Substitutions in a minibinder against a spider helitron helicase-like protein

An arginine stands out from a helix near the start of the target, offering a positive charge at its tip and a long stem for other side chains to lie against. Farther along the site are a hydrophobic patch and a pair of methionines. The target is a helitron helicase-like domain-containing protein from Araneus ventricosus, possibly a single domain of it, and the binder is a 63-residue minibinder with two helices joined by a loop. Every structure and change in binding here is a computed prediction, with no laboratory measurement behind it.

Target sequence: MPVVSVQDSERFYLRVLLLRKAGVISFNDLKTIDGTLCETFQEASKVLGLLDGDQHWHDTLLEAARMQMPSYLRIFFAIICGFGEVENIPDLWNQHKQSLSEDFVHRYSEETGPFYALAELNELLKS

Starting binder, the first lead: MSREQREEIRRLERAYDAAMNGGDSLVDEYLDNGADDDEELFAAVVFLYALADRIAERLHELR

The two are predicted to dock like this:
Amino acid sequence: MPVVSVQDSERFYLRVLLLRKAGVISFNDLKTIDGTLCETFQEASKVLGLLDGDQHWHDTLLEAARMQMPSYLRIFFAIICGFGEVENIPDLWNQHKQSLSEDFVHRYSEETGPFYALAELNELLKS
Amino acid sequence: MSREQREEIRRLERAYDAAMNGGDSLVDEYLDNGADDDEELFAAVVFLYALADRIAERLHELR
């Protein structure tokens, strides 16, 4: 992937927090974890990630799959792998591969669809 | 799936993209300006991402 700007990463972590936290009413509220206001969305997300391990990323991908088209979900997955300190990337892929490959499965087949999705993910991760 | 159904899906996909891009643009506006207490801007971001979610749910039903 190309060099990710600070603004790109903060937008990513904001979206992660919105998927995770319910009932927030402001940007400051979103950055507040256990009563402590974090300076950045990245910091707030890491505090939440330390509490949940990889389960946080599984929950985040499950919710994102309801809101994002597969092509956007693949970009999101690649960014999670790059930023998220995922402990078990193969497991993260395996549990979400149906959502990540849905468009290719419809276009081609259930057997080959995930292969095309993995090929696209490999290109996204090469940067 | 008919041509008409495929065209409807493509229209909804474009609407999904517009809602997501709109939300992303407003987040970028917040990040540029540092207006941590702008609750109207926050509400607009949440609205656009929620709209994208509803469109995605509709697309899921059609696929």

1. Binder aspartate 53 to alanine and histidine 60 to arginine score level with the current lead, which stays. Ala53 keeps the contact with target Met67. Where histidine only grazes target Glu102, the longer, charged Arg60 forms a salt bridge and also hydrogen bonds to the target backbone at Ala65, Arg66 and Gln68. These new bonds bring no net gain.

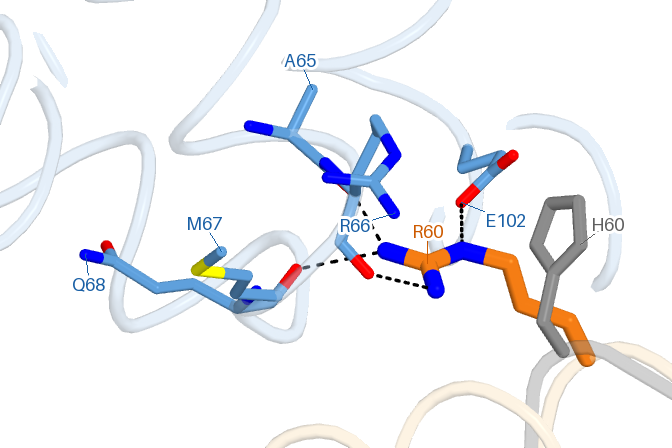
Histidine 60 to arginine near target Ala65, Arg66, Gln68 and Glu102, with the old side chain gray, the new one orange and target residues blue. These views use one predicted model apiece and draw its polar contacts as dashes; a bond that most other predictions lack is treated as absent in the text.

2. Leucine 31 to threonine and arginine 63 to glycine leave predicted binding about unchanged, and neither is kept. The shorter threonine gives up leucine's fit against target Gln7 and Glu10, and the binder's last residue loses its faint contacts. Binder Asp24 gains a salt bridge to target Arg11, which may compensate.

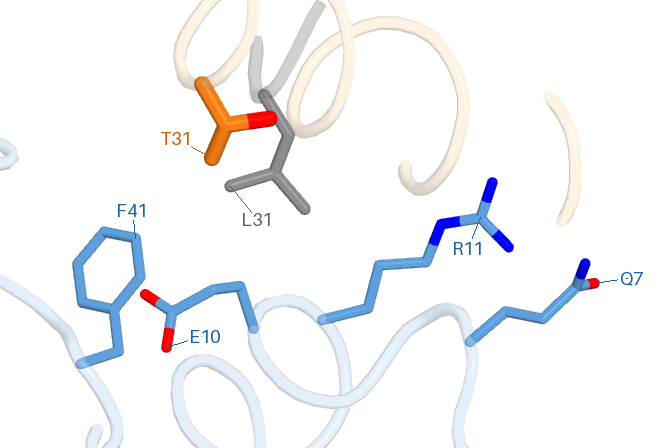
Leucine 31 to threonine beside target Gln7, Glu10, Arg11 and Phe41.

3. Aspartate 24 to valine, aspartate 28 to glutamate and tyrosine 49 to phenylalanine score far below the current lead. Val24 no longer lies against target Arg11, and Glu28 touches that arginine without the former salt bridge. Phe49 retains tyrosine's contacts with target Arg15 and Leu18, so weaker charge pairing around the arginine is the likelier cause.

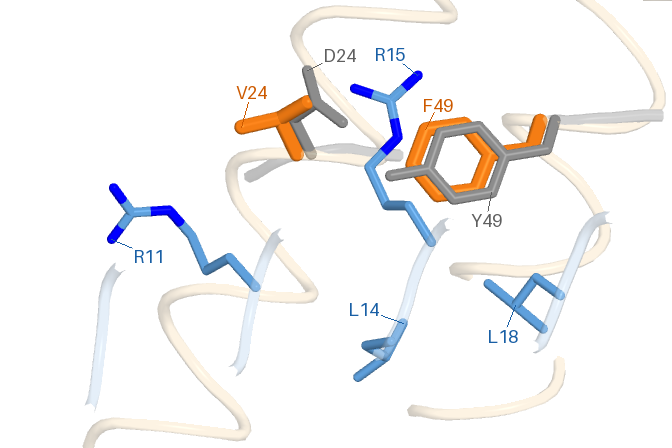
Tyrosine 49 to phenylalanine and aspartate 24 to valine, with target Arg11, Leu14, Arg15 and Leu18.

4. With tyrosine 30 to phenylalanine and leucine 31 to glutamine, the binder is predicted to bind much more weakly. The ring at 30 still meets target Phe27 and Phe41 but lacks the hydroxyl that bonds to target Lys31. The polar glutamine only skims target Gln7 and Glu10, where leucine sits snugly. Either change could contribute.

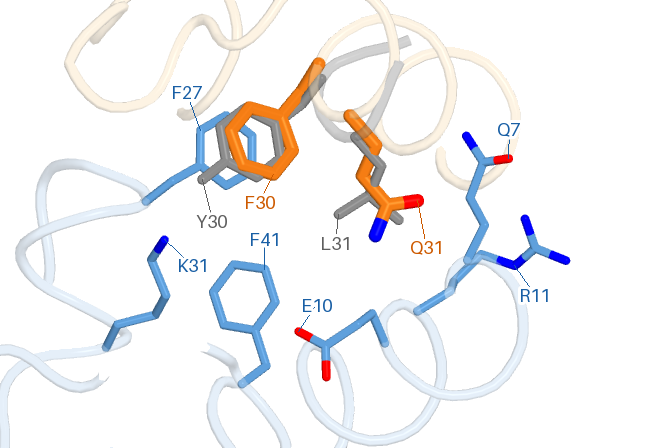
Tyrosine 30 to phenylalanine and leucine 31 to glutamine, with target Gln7, Glu10, Phe27, Lys31 and Phe41.

5. The predicted effect of tyrosine 30 to tryptophan with glutamate 57 to glutamine is neutral, so the lead stands. Tryptophan covers the same two target phenylalanines, and binder residue 57 remains marginal beside target Arg66. The hydrogen bond to target Lys31 disappears here too, suggesting that its loss alone does not explain step 4.

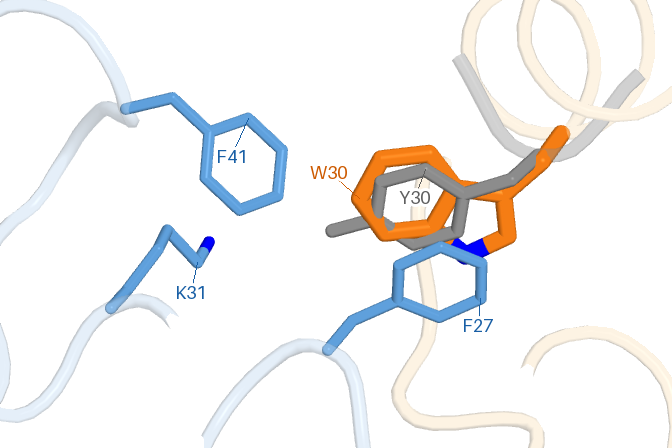
Tyrosine 30 to tryptophan near target Phe27, Lys31 and Phe41.

6. Aspartate 28 to tyrosine, alanine 56 to glutamine and histidine 60 to arginine score above the current lead, and all are carried forward. Tyr28 trades a salt bridge for broader contact, lying along target Gln7 and Arg11 and hydrogen bonding to Asp8 and Arg11. Binder Asp24 now supplies the charge partner for that arginine. Gln56 reaches beyond target Met67 to Gln68 and Met69, while Arg60 again engages Glu102 and the target backbone.

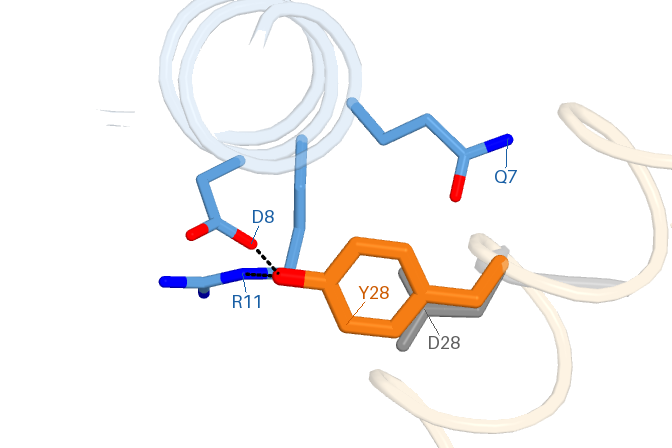
Aspartate 28 to tyrosine beside target Gln7, Asp8 and Arg11.

7. Reverting tyrosine 28 to aspartate and glutamine 56 to alanine is computed to be unfavorable. Asp28 recovers its salt bridge to target Arg11, but alanine hardly reaches the target methionines, and binder Asp24 and Arg60 lose their salt bridges. Arg60 alone therefore seems insufficient for the gain in step 6.

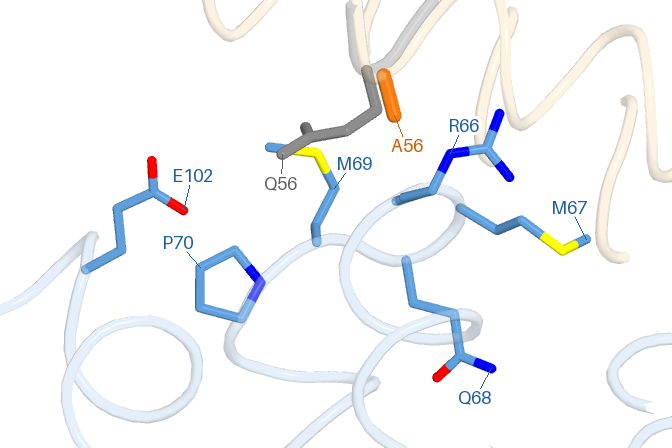
Glutamine 56 to alanine near target Met67, Gln68 and Met69.

8. Glutamate 13 to arginine with leucine 31 to alanine has a strongly negative predicted effect. Arg13 makes fuller contact with target Met69 than glutamate does, whereas alanine is too short to keep leucine's hold on target Gln7 and Glu10. That lost surface is a plausible cause, though threonine is tolerated in step 2 and the charge reversal at 13 may also matter.

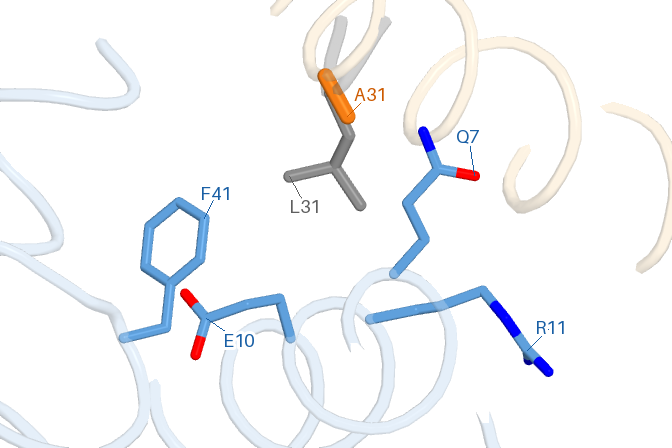
Leucine 31 to alanine beside target Gln7, Glu10, Arg11 and Phe41.

9. Glutamate 7 to arginine and aspartate 53 to alanine are predicted to make the binder bind more tightly, and both enter the lead. Binder residue 7 has no lasting target contact in either form, and residue 53 touches target Met67 as before, so the contacts do not explain the gain. Alanine favors helices and may suit a methionine neighbor, but the pair containing it in step 1 is neutral.

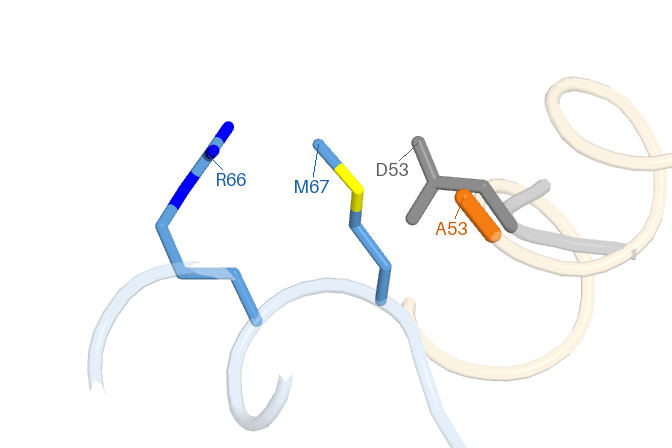
Aspartate 53 to alanine near target Arg66 and Met67.

10. Tyrosine 16 to asparagine, aspartate 38 to glycine and phenylalanine 42 to glutamate score far below the current lead, and no reliable bound arrangement emerges. In the lead, Phe42 nestles among target Leu18, Val24, Ile25, Ser26, Phe27 and Leu30, a largely hydrophobic patch ill suited to a charge. Tyr16 covers target Gln68, Met69 and Tyr72, while Asp38 is peripheral. Removing both rings probably takes away two anchors at once.

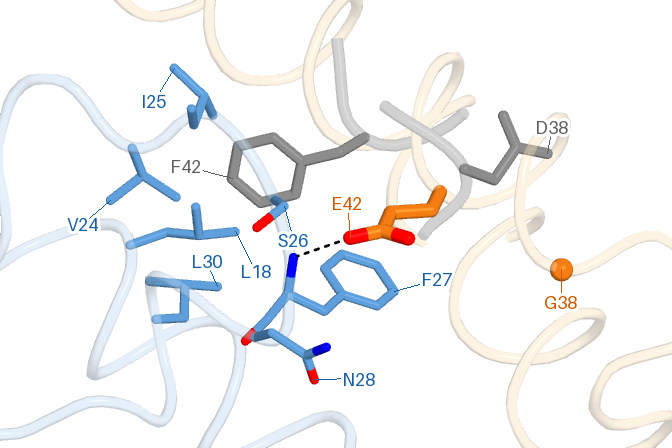
Phenylalanine 42 to glutamate and aspartate 38 to glycine, with target Leu18, Val24, Ile25, Phe27 and Leu30.

11. Aspartate 24 to glycine, alanine 53 to leucine and leucine 59 to histidine are computed to be highly unfavorable. Glycine abandons salt bridges to target Arg11 and Arg15 and may also loosen the binder's first helix. Leu53 and His59 keep their positions' contacts with target Met67 and Met69, respectively, leaving the missing aspartate as the most visible loss.

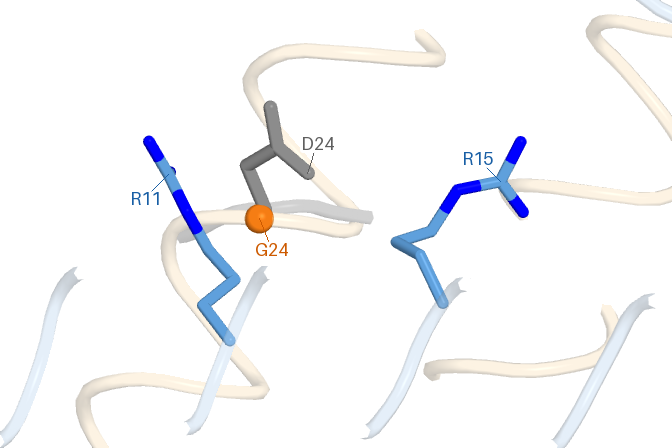
Aspartate 24 to glycine beside target Arg11 and Arg15.

12. Predicted binding is much weaker after aspartate 17 to valine, leucine 31 to tyrosine and arginine 60 to serine. Valine touches target Tyr72 but cannot hydrogen bond to it, and serine is too short for arginine's links to Glu102 and the target backbone. Tyr31 adds a hydrogen bond to target Glu10, though binder Asp32 loses one to target Gln7. The polar losses appear to dominate.

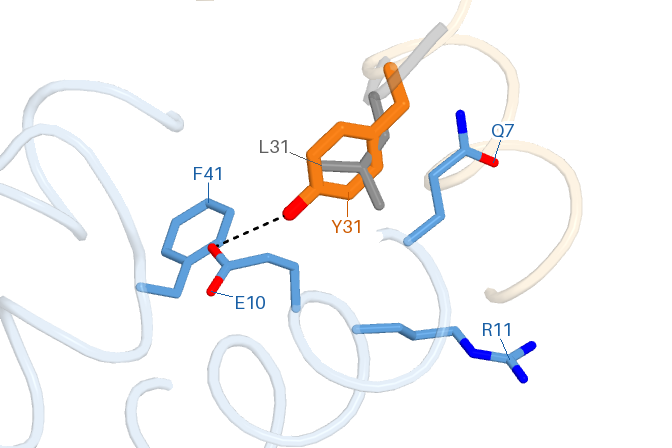
Leucine 31 to tyrosine beside target Gln7, Glu10, Arg11 and Phe41.

13. Tyrosine 28 to aspartate, alanine 53 to aspartate and glutamine 56 to alanine, all reversions, score below the current lead. Asp28 bonds to target Gln7 and Arg11 but misses Asp8. Asp53 still touches target Met67, while Ala56 retains only Met69. As in step 7, binder Asp24 loses its salt bridge to target Arg11 and Arg60 its bridge to Glu102, hinting that the larger residues help seat their neighbors.

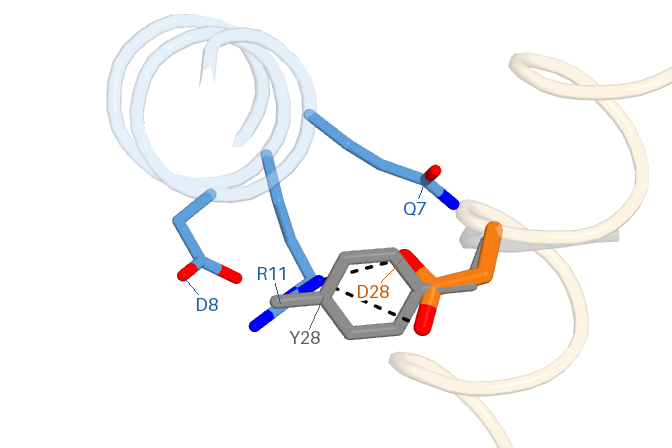
Tyrosine 28 to aspartate beside target Gln7, Asp8 and Arg11.

14. For tyrosine 16 to methionine, aspartate 17 to phenylalanine and aspartate 24 to glutamate, the predicted effect is sharply negative. Met16 loses contact with target Tyr72 and the hydrogen bond to the Met69 backbone. Phe17 rests against Tyr72 without aspartate's hydrogen bond, and Glu24 pairs with target Arg15 only. Hydrophobic contact seems a poor replacement for these directed bonds.

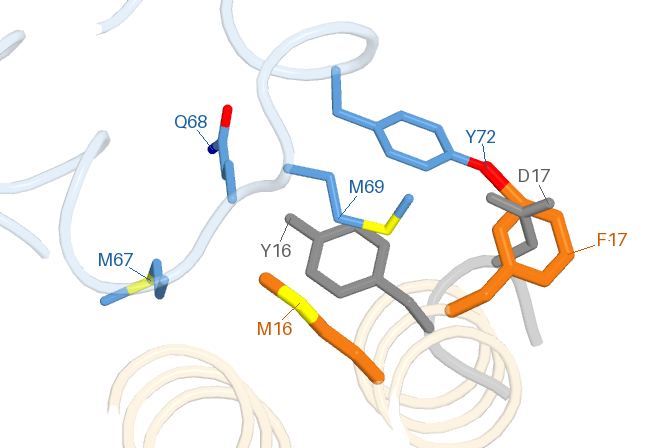
Tyrosine 16 to methionine and aspartate 17 to phenylalanine, with target Met67, Gln68, Met69 and Tyr72.

15. Aspartate 24 to glutamate, alanine 52 to valine and arginine 63 to leucine score far below the current lead. Val52 stays marginal at target Met67, and Leu63 still meets target His106. Glu24 bridges to target Arg11 alone, where aspartate reaches both Arg11 and Arg15. With step 14, this suggests that length matters as well as charge, although neither step isolates it.

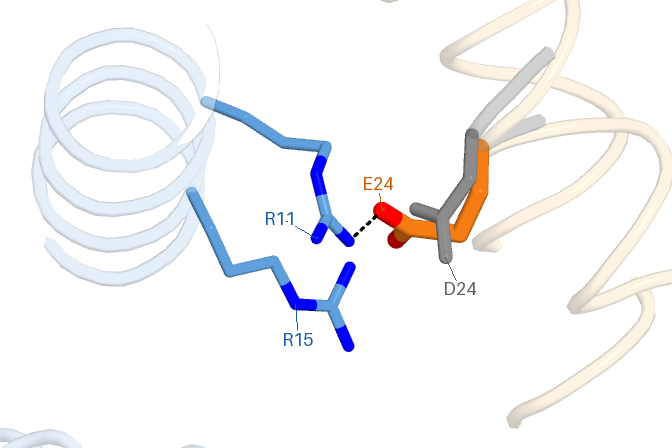
Aspartate 24 to glutamate beside target Arg11 and Arg15.

16. Alanine 35 to glycine and leucine 48 to asparagine are computed to be favorable and join the lead. Neither new residue holds a target contact, and the old alanine only grazes target Phe27. In the binder's loop, however, Asp36 releases target Asn28 and Lys31, while Asp37 gains hydrogen bonds to the target backbone at Phe27 and Asn28. Glycine's flexibility may allow this, but similar loop shifts in steps 2 and 5 bring no gain, so the explanation is tentative.

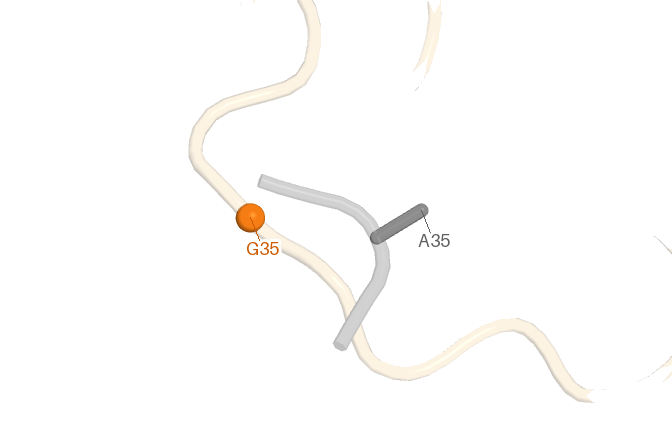
Alanine 35 to glycine, with the old binder laid onto the new pose and no target residue close enough to draw.

17. The binder is predicted to bind far more weakly with tyrosine 16 to methionine, aspartate 37 to phenylalanine and tyrosine 49 to histidine. Met16 again gives up target Tyr72 and the backbone hydrogen bond. Phe37 cannot replace aspartate's bonds to target Ser26, Phe27 and Asn28, and His49 leaves target Arg15 and Leu18 for Met67. With three regions disturbed, the cost cannot be assigned to one.

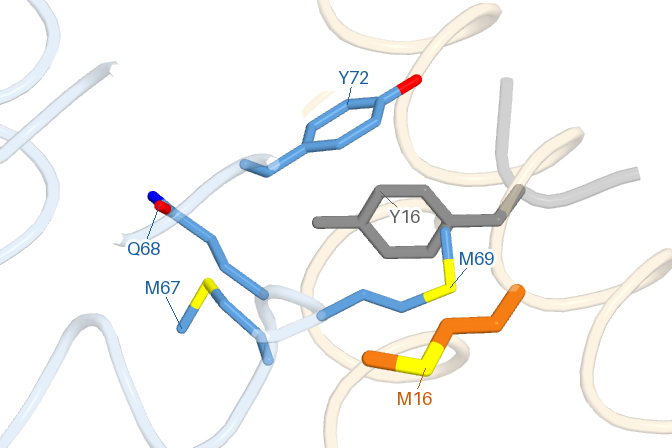
Tyrosine 16 to methionine near target Met67, Gln68, Met69 and Tyr72.

18. Valine 27 to alanine, phenylalanine 42 to arginine and alanine 53 to leucine score far below the current lead, leaving no dependable model of the complex. Alanine shortens a side chain that rests on target Arg11 and Leu14, and leucine adds bulk beside target Met67. As in step 10, a charge replaces binder Phe42, suggesting that the hydrophobic patch accepts neither sign.

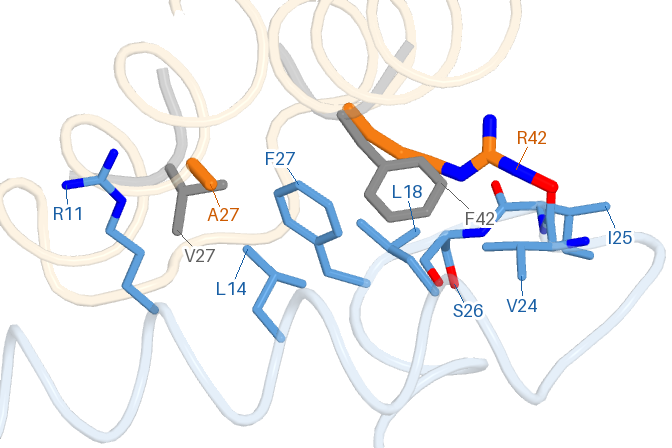
Phenylalanine 42 to arginine and valine 27 to alanine, with target Arg11, Leu14, Leu18, Val24 and Phe27.

19. Tyrosine 16 to histidine, glutamate 39 to methionine and leucine 41 to tyrosine have a negative predicted effect. His16 preserves tyrosine's contacts and adds a hydrogen bond to the target Met67 backbone. Met39 moves from target Ser26 to Ile25, and Tyr41 stays on target Phe27. Binder Phe42 loses touch with target Leu30, and binder Tyr30 its bond to target Lys31, so bulk near the patch may disturb the fit.

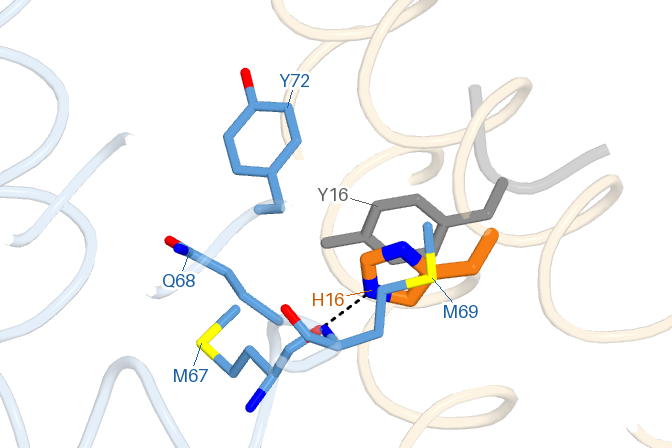
Tyrosine 16 to histidine near target Met67, Gln68, Met69 and Tyr72.

The best design is the lead from step 16, which scores far above the start and has a confidently predicted interface. It carries binder Arg7, Tyr28, Gly35, Asn48, Ala53, Gln56 and Arg60.

Final binder: MSREQRREIRRLERAYDAAMNGGDSLVYEYLDNGGDDDEELFAAVVFNYALAARIQERLRELR

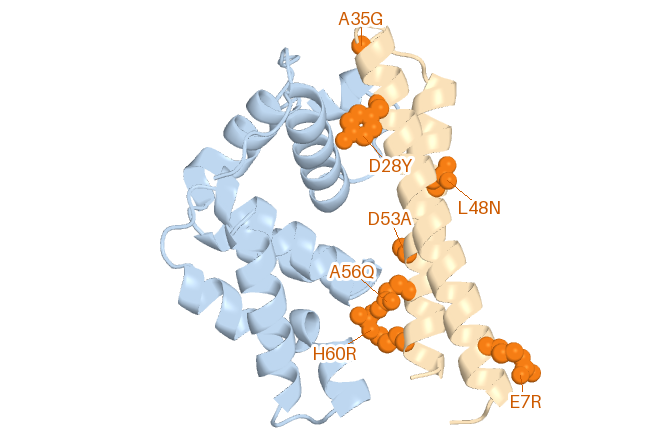
The whole final complex, with the target pale blue, the binder pale orange and side chains that differ from the start as orange spheres.

The predictions favor a hydrophobic ring at binder position 42, set into the patch around target Leu18 and Phe27, with an aromatic residue at 30 and leucine at 41 nearby. Around target Arg11, they favor a short acid at binder 24, valine at 27, tyrosine at 28 and leucine at 31, with Tyr49 against target Arg15 and Leu18. Near the target methionines and Tyr72, the preferred binder residues combine surface contact with hydrogen bonding capacity: Tyr16, Asp17, Gln56 and an Arg60 long enough to reach target Glu102. A small residue at binder 53 and a loop presenting Asp37 to the target backbone complete the arrangement.

The predictions argue against a charge at binder 42, against removing or lengthening Asp24, and against replacing the hydrogen bonding side chains at 16, 17 and 37 with purely hydrophobic ones. Because every step combines substitutions, these preferences are inferences, best supported where they recur.